User: One leucine on a helix of the target, arsenate reductase from Pseudomonadota, is met by valine, asparagine and phenylalanine side chains of a 77-residue minibinder. How is the interface built around it?

Target sequence: MSNKVYNVLFLCTANSARSVMSEGWLNMLGKGRFKAFSAGSHPSGQVNPYAITLLNEIGYDTSALRSKSWEEFEAADAPHMDIVITVCDNAKGELCPIWPGHPLTAHWGYEDPHGETEEEKQASFRKVFLQIKQRVLLLASLPDEKLASLALKDVVRDIGESKLD

Starting binder sequence: QSLFAMLTAKEDGLVAKFNLKLEEANEKARKGEVDFTEESRKAFEEAKKEFEKAKAEGKLSPEGIRFFELLEKFYEQ

Predicted structure:
């Protein structure tokens, strides 16, 4: 019955890697049922090139991706967010604005991808990219009954925690 | 730690097949050809059969089993 498209905002501090990769995965895996966005509390202004490379590899058009402030989503003309997910601990610990519409919130943390060498950075980014895929795929695979239910908050949080109650 | 180890290539293939069926069901439902709830549940039952077969054959990793168990919980009535 539902034709609703769920708007999902992924937050990280810099909006350069984990949140951007999350946005790309959900737009790819949840097409038609989800629309994903990303933002940062202290945006770097630049999307990380390793994230760009990985998203291009799965066929995602990265040309419009931006590192940007979550304040853009407070604007009167901003899309209404149904779900807001923090993907790094710094974003969880910062003062958040009152979101229009009071979206459901959850935390899906990942390690900051890093490395000293080119190979280490590539491997670290690919690892986090695939971890993100797994959680996003669970969200994108939810039946409409769960998306429309009062239990959705618990479901989204369970995905981030991997434990079932 | 929730989904820390990656799914195997076989597990990725099973999940990808399920996700594709969901995408197809959504497209048909938008055209008024099927009911999405009914079609998505059919797709899940097919995926469940494939996962149960792979599990019985010893071909699933512990991470794949946990992934499927969480997915199955979402489809419980």
């Amino acid at each position: 019955m539902s034709n609703k498209v769920y708007n999902v905002l992924f937050l990280c501090t810099a909006n350069s890697a984990r949140s951007v990769m999350s946005e790309g995965w959900l737009n790819m895996l949840g097409k038609g049922r989800f629309k994903a966005f990303s933002a940062g509390s202290h945006p770097s202004g630049q999307v990380n090139p390793y994230a760009i490379t990985l998203l291009n590899e799965i066929g995602y058009d990265t040309s419009a991706l931006r590192s940007k402030s979550w304040e853009e989503f407070e604007a009167a003309d901003a899309p209404h967010m149904d779900i807001v997910i923090t993907v790094c601990d710094n974003a969880k610990g910062e003062l958040c604005p009152i979101w229009p519409g009071h979206p459901l919130t959850a935390h899906w943390g990942y390690e900051d991808p890093h490395g000293e060498t080119e190979e280490e950075k590539q491997a670290s980014f690919r690892k986090v990219f695939l971890q993100i895929k797994q959680r996003v795929l669970l969200l994108a695979s939810l039946p409409d009954e769960k998306l429309a239910s009062l239990a959705l908050k618990d479901v989204v949080r369970d995905i981030g925690e991997s434990k079932l109650d | 730690q929730s989904l820390f180890a990656m799914l195997t290539a076989k597990e990725d293939g099973l999940v990808a097949k399920f996700n594709l069926k969901l995408e197809e069901a959504n497209e048909k439902a938008r055209k008024g050809e099927v009911d999405f709830t009914e079609e998505s549940r059919k797709a899940f039952e097919e995926a469940k059969k494939e996962f149960e077969k792979a599990k019985a054959e010893g071909k699933l990793s512990p991470e794949g089993i946990r992934f499927f168990e969480l997915l199955e919980k979402f489809y419980e009535q």

Reply: That is target L137, contacted by V15 and N19 of binder helix 1 and F67 of helix 3. Helix 3 also covers target L138 and L142, while helix 2 reaches the acidic D144 and E145. The structures and binding effects discussed here may be plausible, but all are computed rather than measured. Each mutant is compared with the reference, the best design so far.

User: Is F4Y/E69W/K73M likely to make the binder stickier toward the target?

Reply: No, likely far less sticky. In the reference, binder loop residue F4 grazes target Q131. On helix 3, E69 has no lasting partner and K73 forms a salt bridge with target D158. Methionine cannot keep that bridge, but the mutant has no reliable placement, and no single mutation can be blamed.

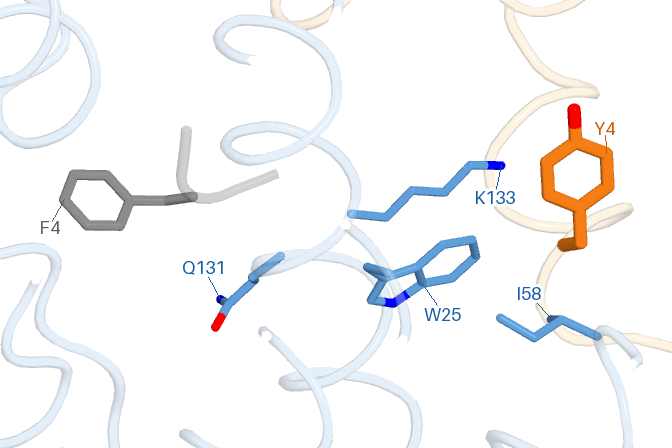
F4Y overlaid on the reference pose, with the old side chain gray, the new one orange, and target W25, I58, Q131 and K133 blue. These views use one predicted model apiece and draw its polar contacts as dashes; only those that persist from model to model count as bonds in the text.

User: With E23Q, is binding to the target tightened or loosened?

Reply: Greatly tightened, by the look of the prediction. On binder helix 1, E23 pairs with target K31, whereas Q23 hydrogen bonds to the backbone of target M28 and L29. An amide can donate hydrogen bonds to backbone carbonyls and a carboxylate cannot, which probably explains the gain. Binder N19 also settles against target L29, although K73 loses its salt bridge. This mutant becomes the reference.

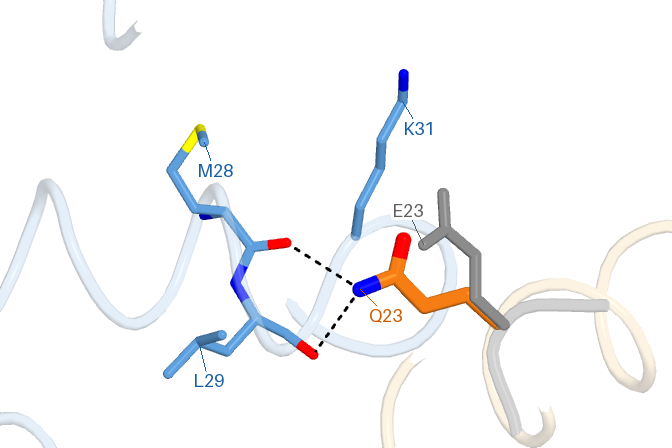
E23Q beside target M28, L29 and K31.

User: Verdict on L22S?

Reply: Strongly detrimental, as modelled. L22 on binder helix 1 rests against target S141, and with serine there is no dependable bound arrangement. The small polar side chain presumably leaves unfilled the space that leucine occupies.

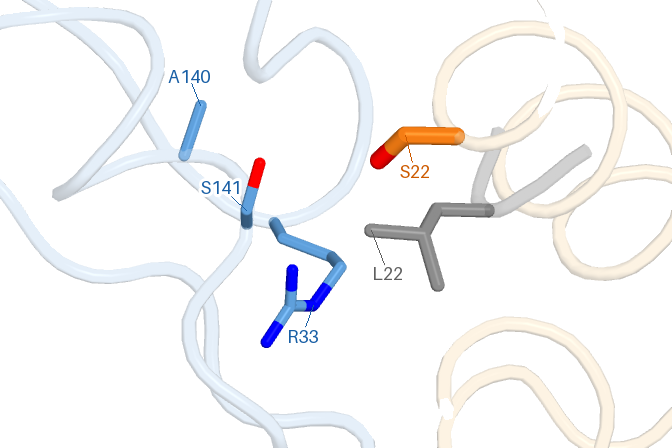
L22S with target R33, A140 and S141.

User: Should I prioritize F18V when choosing which binders to make?

Reply: No, deprioritize it; predicted binding falls sharply. F18 on binder helix 1 only brushes target S141, yet the mutant cannot be placed with confidence. So light a contact does not explain the loss; the ring may instead support the binder's own fold.

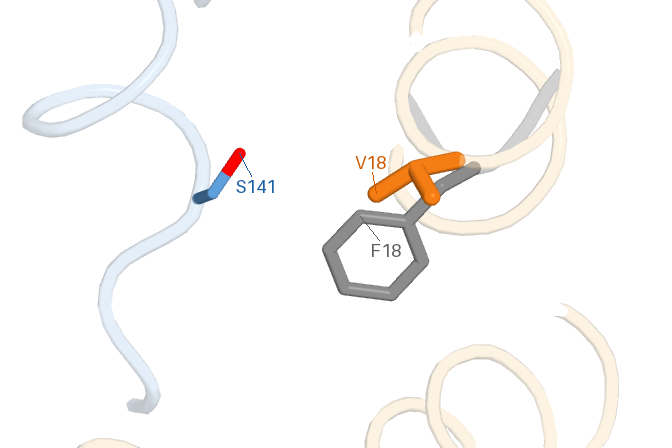
F18V superimposed on the reference pose near target S141.

User: Describe the binding consequence of the R41Y/L70Q/F74L mutant.

Reply: Improvement, as predicted. On binder helix 2, R41 has a salt bridge to target E145; Y41 hydrogen bonds to that glutamate and lies against both it and P143. On helix 3, Q70 keeps the contact L70 makes with target L138. L74 retains target L138 and L142, gives up P143, V155 and I159, and adds S141 and a backbone hydrogen bond to K146.

The binder shifts, bringing its M6 against target Q134 in place of F4, its E63 against D165, and its R66 near the like-charged K163. A tyrosine ring suits a proline surface, and the smaller leucine may permit closer seating, but the credit cannot be divided. All these mutations join E23Q in the reference.

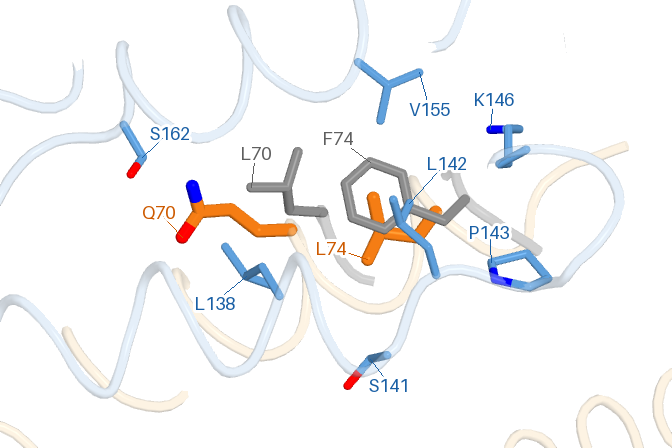
F74L and L70Q among target L138, S141, L142, P143 and K146.

User: Does F4I/D12Y/Q23Y reduce binding to the target?

Reply: Yes, it is expected to reduce it greatly. Binder loop residue F4 now just skims target L130, but on helix 1, D12 forms a salt bridge with target K133 and Q23 bonds to the M28 and L29 backbone. No trustworthy complex emerges for the mutant. Replacing those polar partners with bulky rings is a plausible cause, though neither change is tested alone.

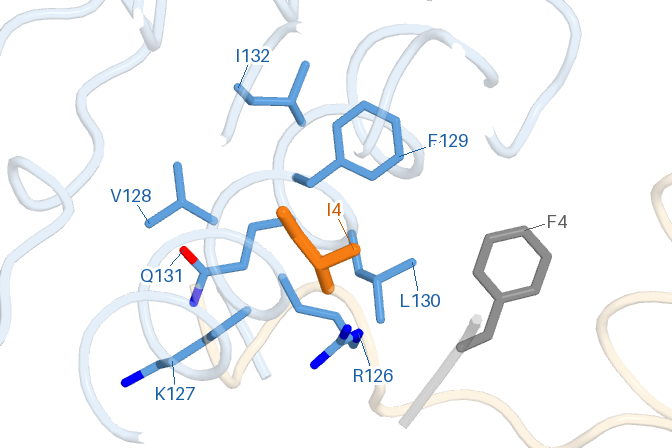
F4I overlaid on the reference pose near target R126, L130 and Q131.

User: Is N19F likely to make the binder stickier?

Reply: No, likely less sticky. N19 on binder helix 1 hydrogen bonds to the target L29 backbone and touches L29 and L137. F19 keeps the packing and reaches A140, but cannot make the bond. The binder shifts, and its Q23 and N26 lose backbone bonds to target M28 and G32. New contacts elsewhere apparently fail to repay the disruption of this polar row.

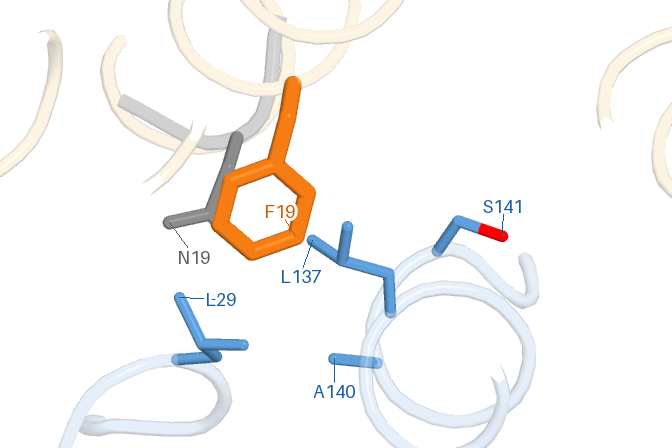
N19F with target L29, L137, A140 and S141.

User: With K10D/F36Y/E63Q, is binding tightened or loosened?

Reply: Seemingly neither, in the prediction. Position 10 on binder helix 1 has no persistent target contact either way. On helix 2, Y36 keeps the ring against target R33 and D144 and adds a hydrogen bond to R33. On helix 3, Q63 still touches target D165, without the like charge of E63. These attractive changes bring no clear net gain, so the reference stands.

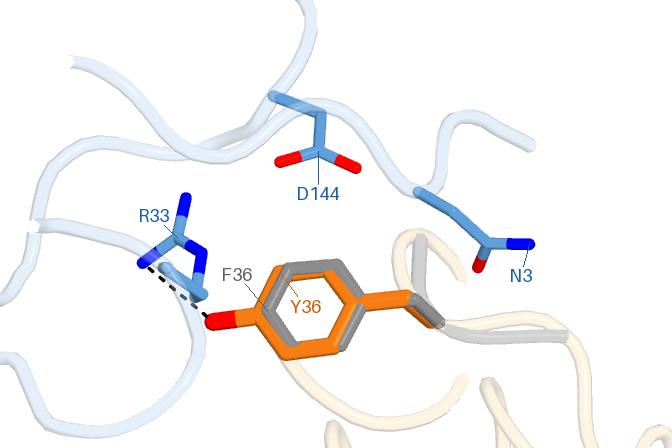
F36Y beside target N3, R33 and D144.

User: Verdict on L22R/F36Y/R66G?

Reply: Predicted to be very detrimental. On binder helix 1, R22 still meets target S141 and bonds to the A140 backbone, but puts a positive charge near target R33. Y36 again bonds to R33. On helix 3, G66 abandons the salt bridge to target D165 and the contact with K163. Binder N19 also loses its hold on target L29. Since F36Y is tolerated in the previous mutant, suspicion falls on L22R, R66G or both.

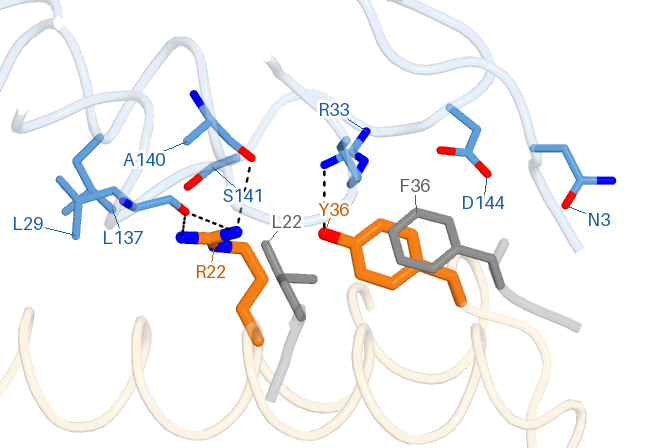
L22R and F36Y with target R33, A140, S141 and D144.

User: Should I prioritize T37D?

Reply: No, move it down the list; computed binding falls. T37 on binder helix 2 hardly reaches target D144 and E145. D37 bonds to their backbone and presses against P143 and D144, but sets a carboxylate beside acidic side chains. The binder shifts and its N19 releases target L29. Repulsion and that displacement probably outweigh the added bonds.

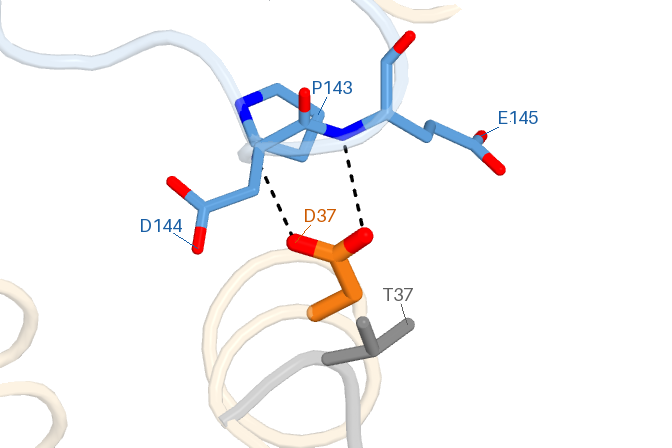
T37D next to target P143, D144 and E145.

User: Give me a verdict on the binding consequence of F36Q.

Reply: Decline, according to the prediction. F36 on binder helix 2 lies against target R33 and D144. Q36 stays with D144 and bonds to its backbone, but leaves R33. Binder Y41 also loses target E145, which T37 picks up. Given that tyrosine seems acceptable here, the position appears to favor a flat ring against the arginine.

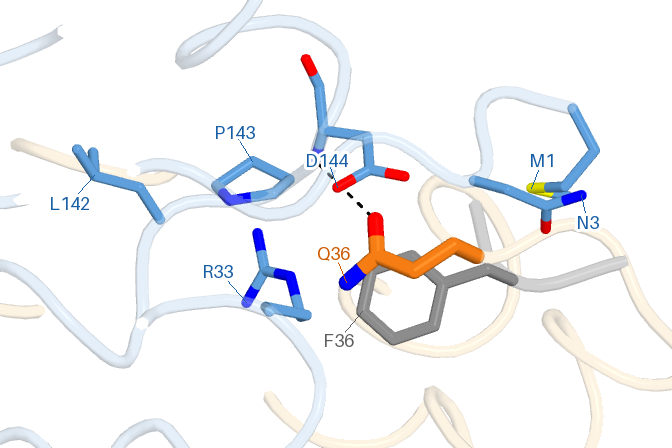
F36Q with target R33, P143 and D144.

User: Does L3N/N19F/E76K reduce binding?

Reply: Yes, modelled binding is reduced. In the binder's loops, N3 drops the faint contact of L3 with target R126, and position 76 only grazes target K146 with either charge. F19 retains target L29 and L137 without the backbone bond, and the binder shifts, again losing its bonds to target M28 and G32. The resemblance to N19F alone suggests that mutation is enough to account for it.

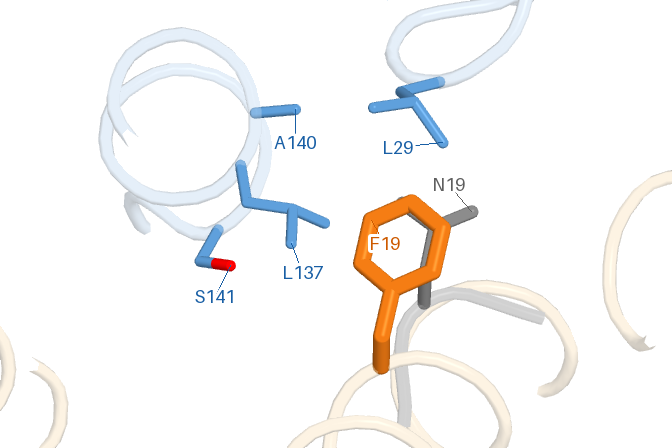
N19F near target L29, L137, A140 and S141.

User: Is M6E/D12H/F67Y likely to make the binder stickier?

Reply: No, likely much less sticky. In the reference, binder loop residue M6 lies across target L130, Q131, Q134 and D165, while D12 pairs with target K133. F67 on helix 3 covers target Q134, L137 and L138. The mutant finds no convincing position. A charge at 6, a weakened ion pair at 12 or a hydroxyl among leucines at 67 could each contribute.

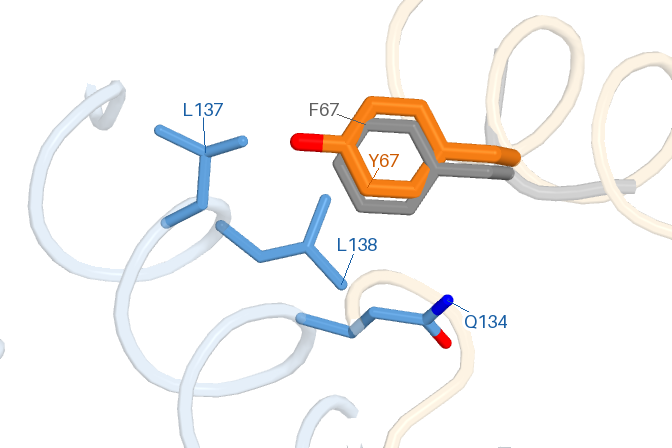
F67Y laid over the reference pose by target Q134, L137 and L138.

User: With A29S, is binding tightened or loosened?

Reply: Neither, by the look of the model. A29 on binder helix 1 is in marginal contact with target N3, and S29 is equally marginal with target M1. Binder M6 loses target Q134 without evident cost. Position 29 seems peripheral enough to accept a small change, and the reference is kept.

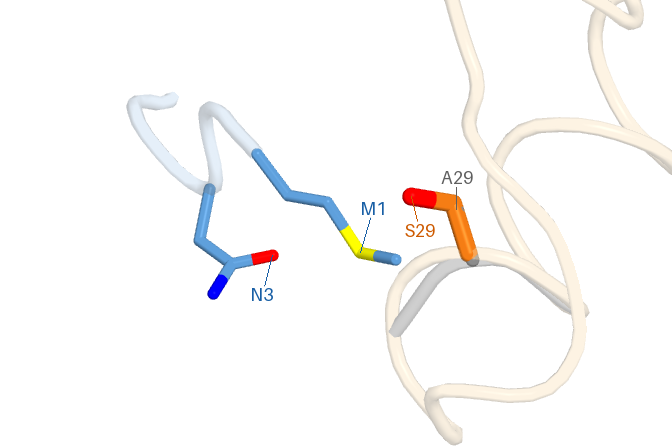
A29S beside target M1 and N3.

User: Verdict on L3N/N19F/F36Y?

Reply: Detrimental, as computed. Binder N3 loses the glancing contact with target R126, and Y36 adds its bond to target R33. F19 leaves target L29 and lies on L137, A140 and S141. The binder shifts, and its Q23 and N26 lose their bonds to the target backbone. Every mutant containing N19F disturbs this row, making it the likely cause.

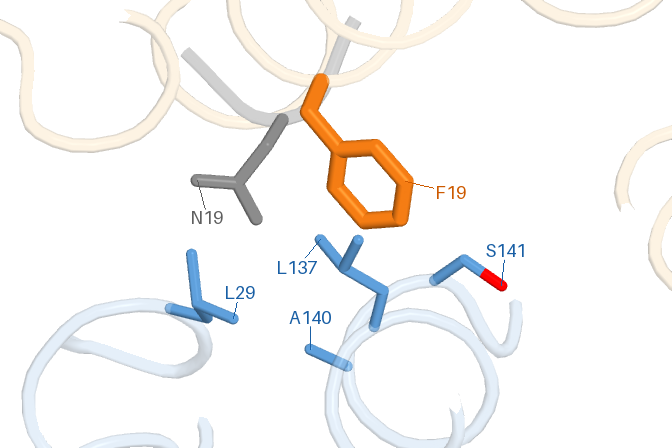
N19F shown with target L29, L137, A140 and S141.

User: Should I prioritize Q23M/N26Y/L74V?

Reply: No, deprioritize it; expected binding drops steeply. On binder helix 1, the mutations remove the amides that bond to the backbone of target M28, L29 and G32. On helix 3, valine shortens the side chain that reaches target L138, S141 and L142. Any of these losses could matter, but the mutant's placement is too uncertain to show new contacts.

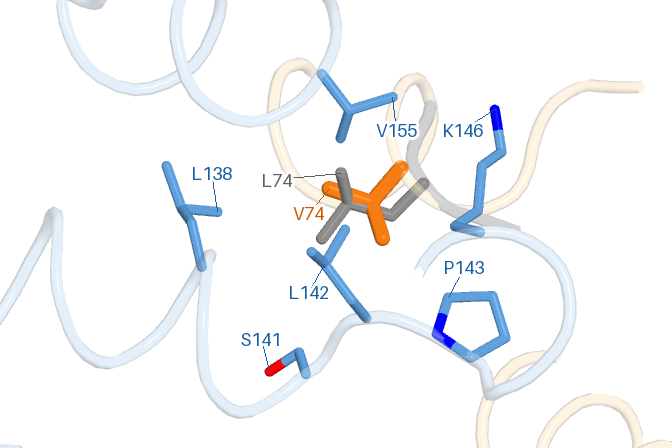
L74V among target L138, S141, L142 and K146.

User: Which design comes out best overall?

Reply: E23Q/R41Y/L70Q/F74L, which has a confidently modelled interface and is predicted to bind far better than the start.

Its sequence is: QSLFAMLTAKEDGLVAKFNLKLQEANEKARKGEVDFTEESYKAFEEAKKEFEKAKAEGKLSPEGIRFFEQLEKLYEQ

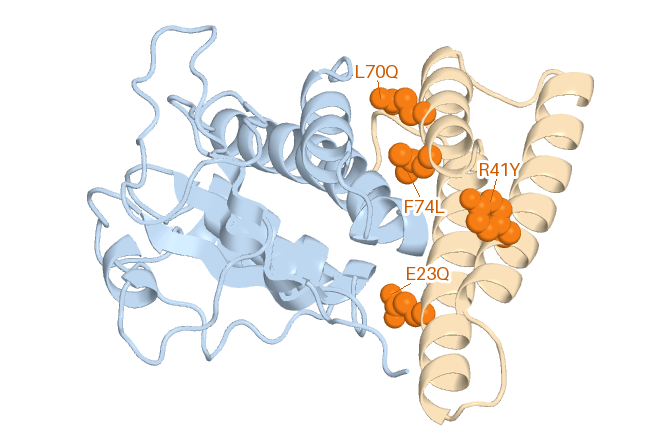
The whole final complex, with the target pale blue, the binder pale orange and the E23Q/R41Y/L70Q/F74L side chains as orange spheres.

User: What does this target want from a binder?

Reply: The predictions favor amides at binder positions 19, 23 and 26, hydrogen bonding to the backbone of target M28, L29 and G32, with the clearest evidence for Q23. Beside them, they favor nonpolar cover over target L137, L138, S141 and L142, supplied by binder V15, L22, F67, L71 and L74. Binder F18 seems worth keeping despite its light contact.

Aromatic rings at binder 36, 41 and 75 suit target R33 and the stretch from P143 to E145, although Y41, Q70 and L74 are supported only as a set. The best design also keeps M6 against target L130, and salt bridges from D12 to target K133 and from R66 to target D165.

The predictions disfavor phenylalanine at binder 19, shrinking 18 or 22, losing the ring at 36 and placing an acid at 37. They give little reason to chase extra contacts that pull helix 1 away from its bonds to the target backbone.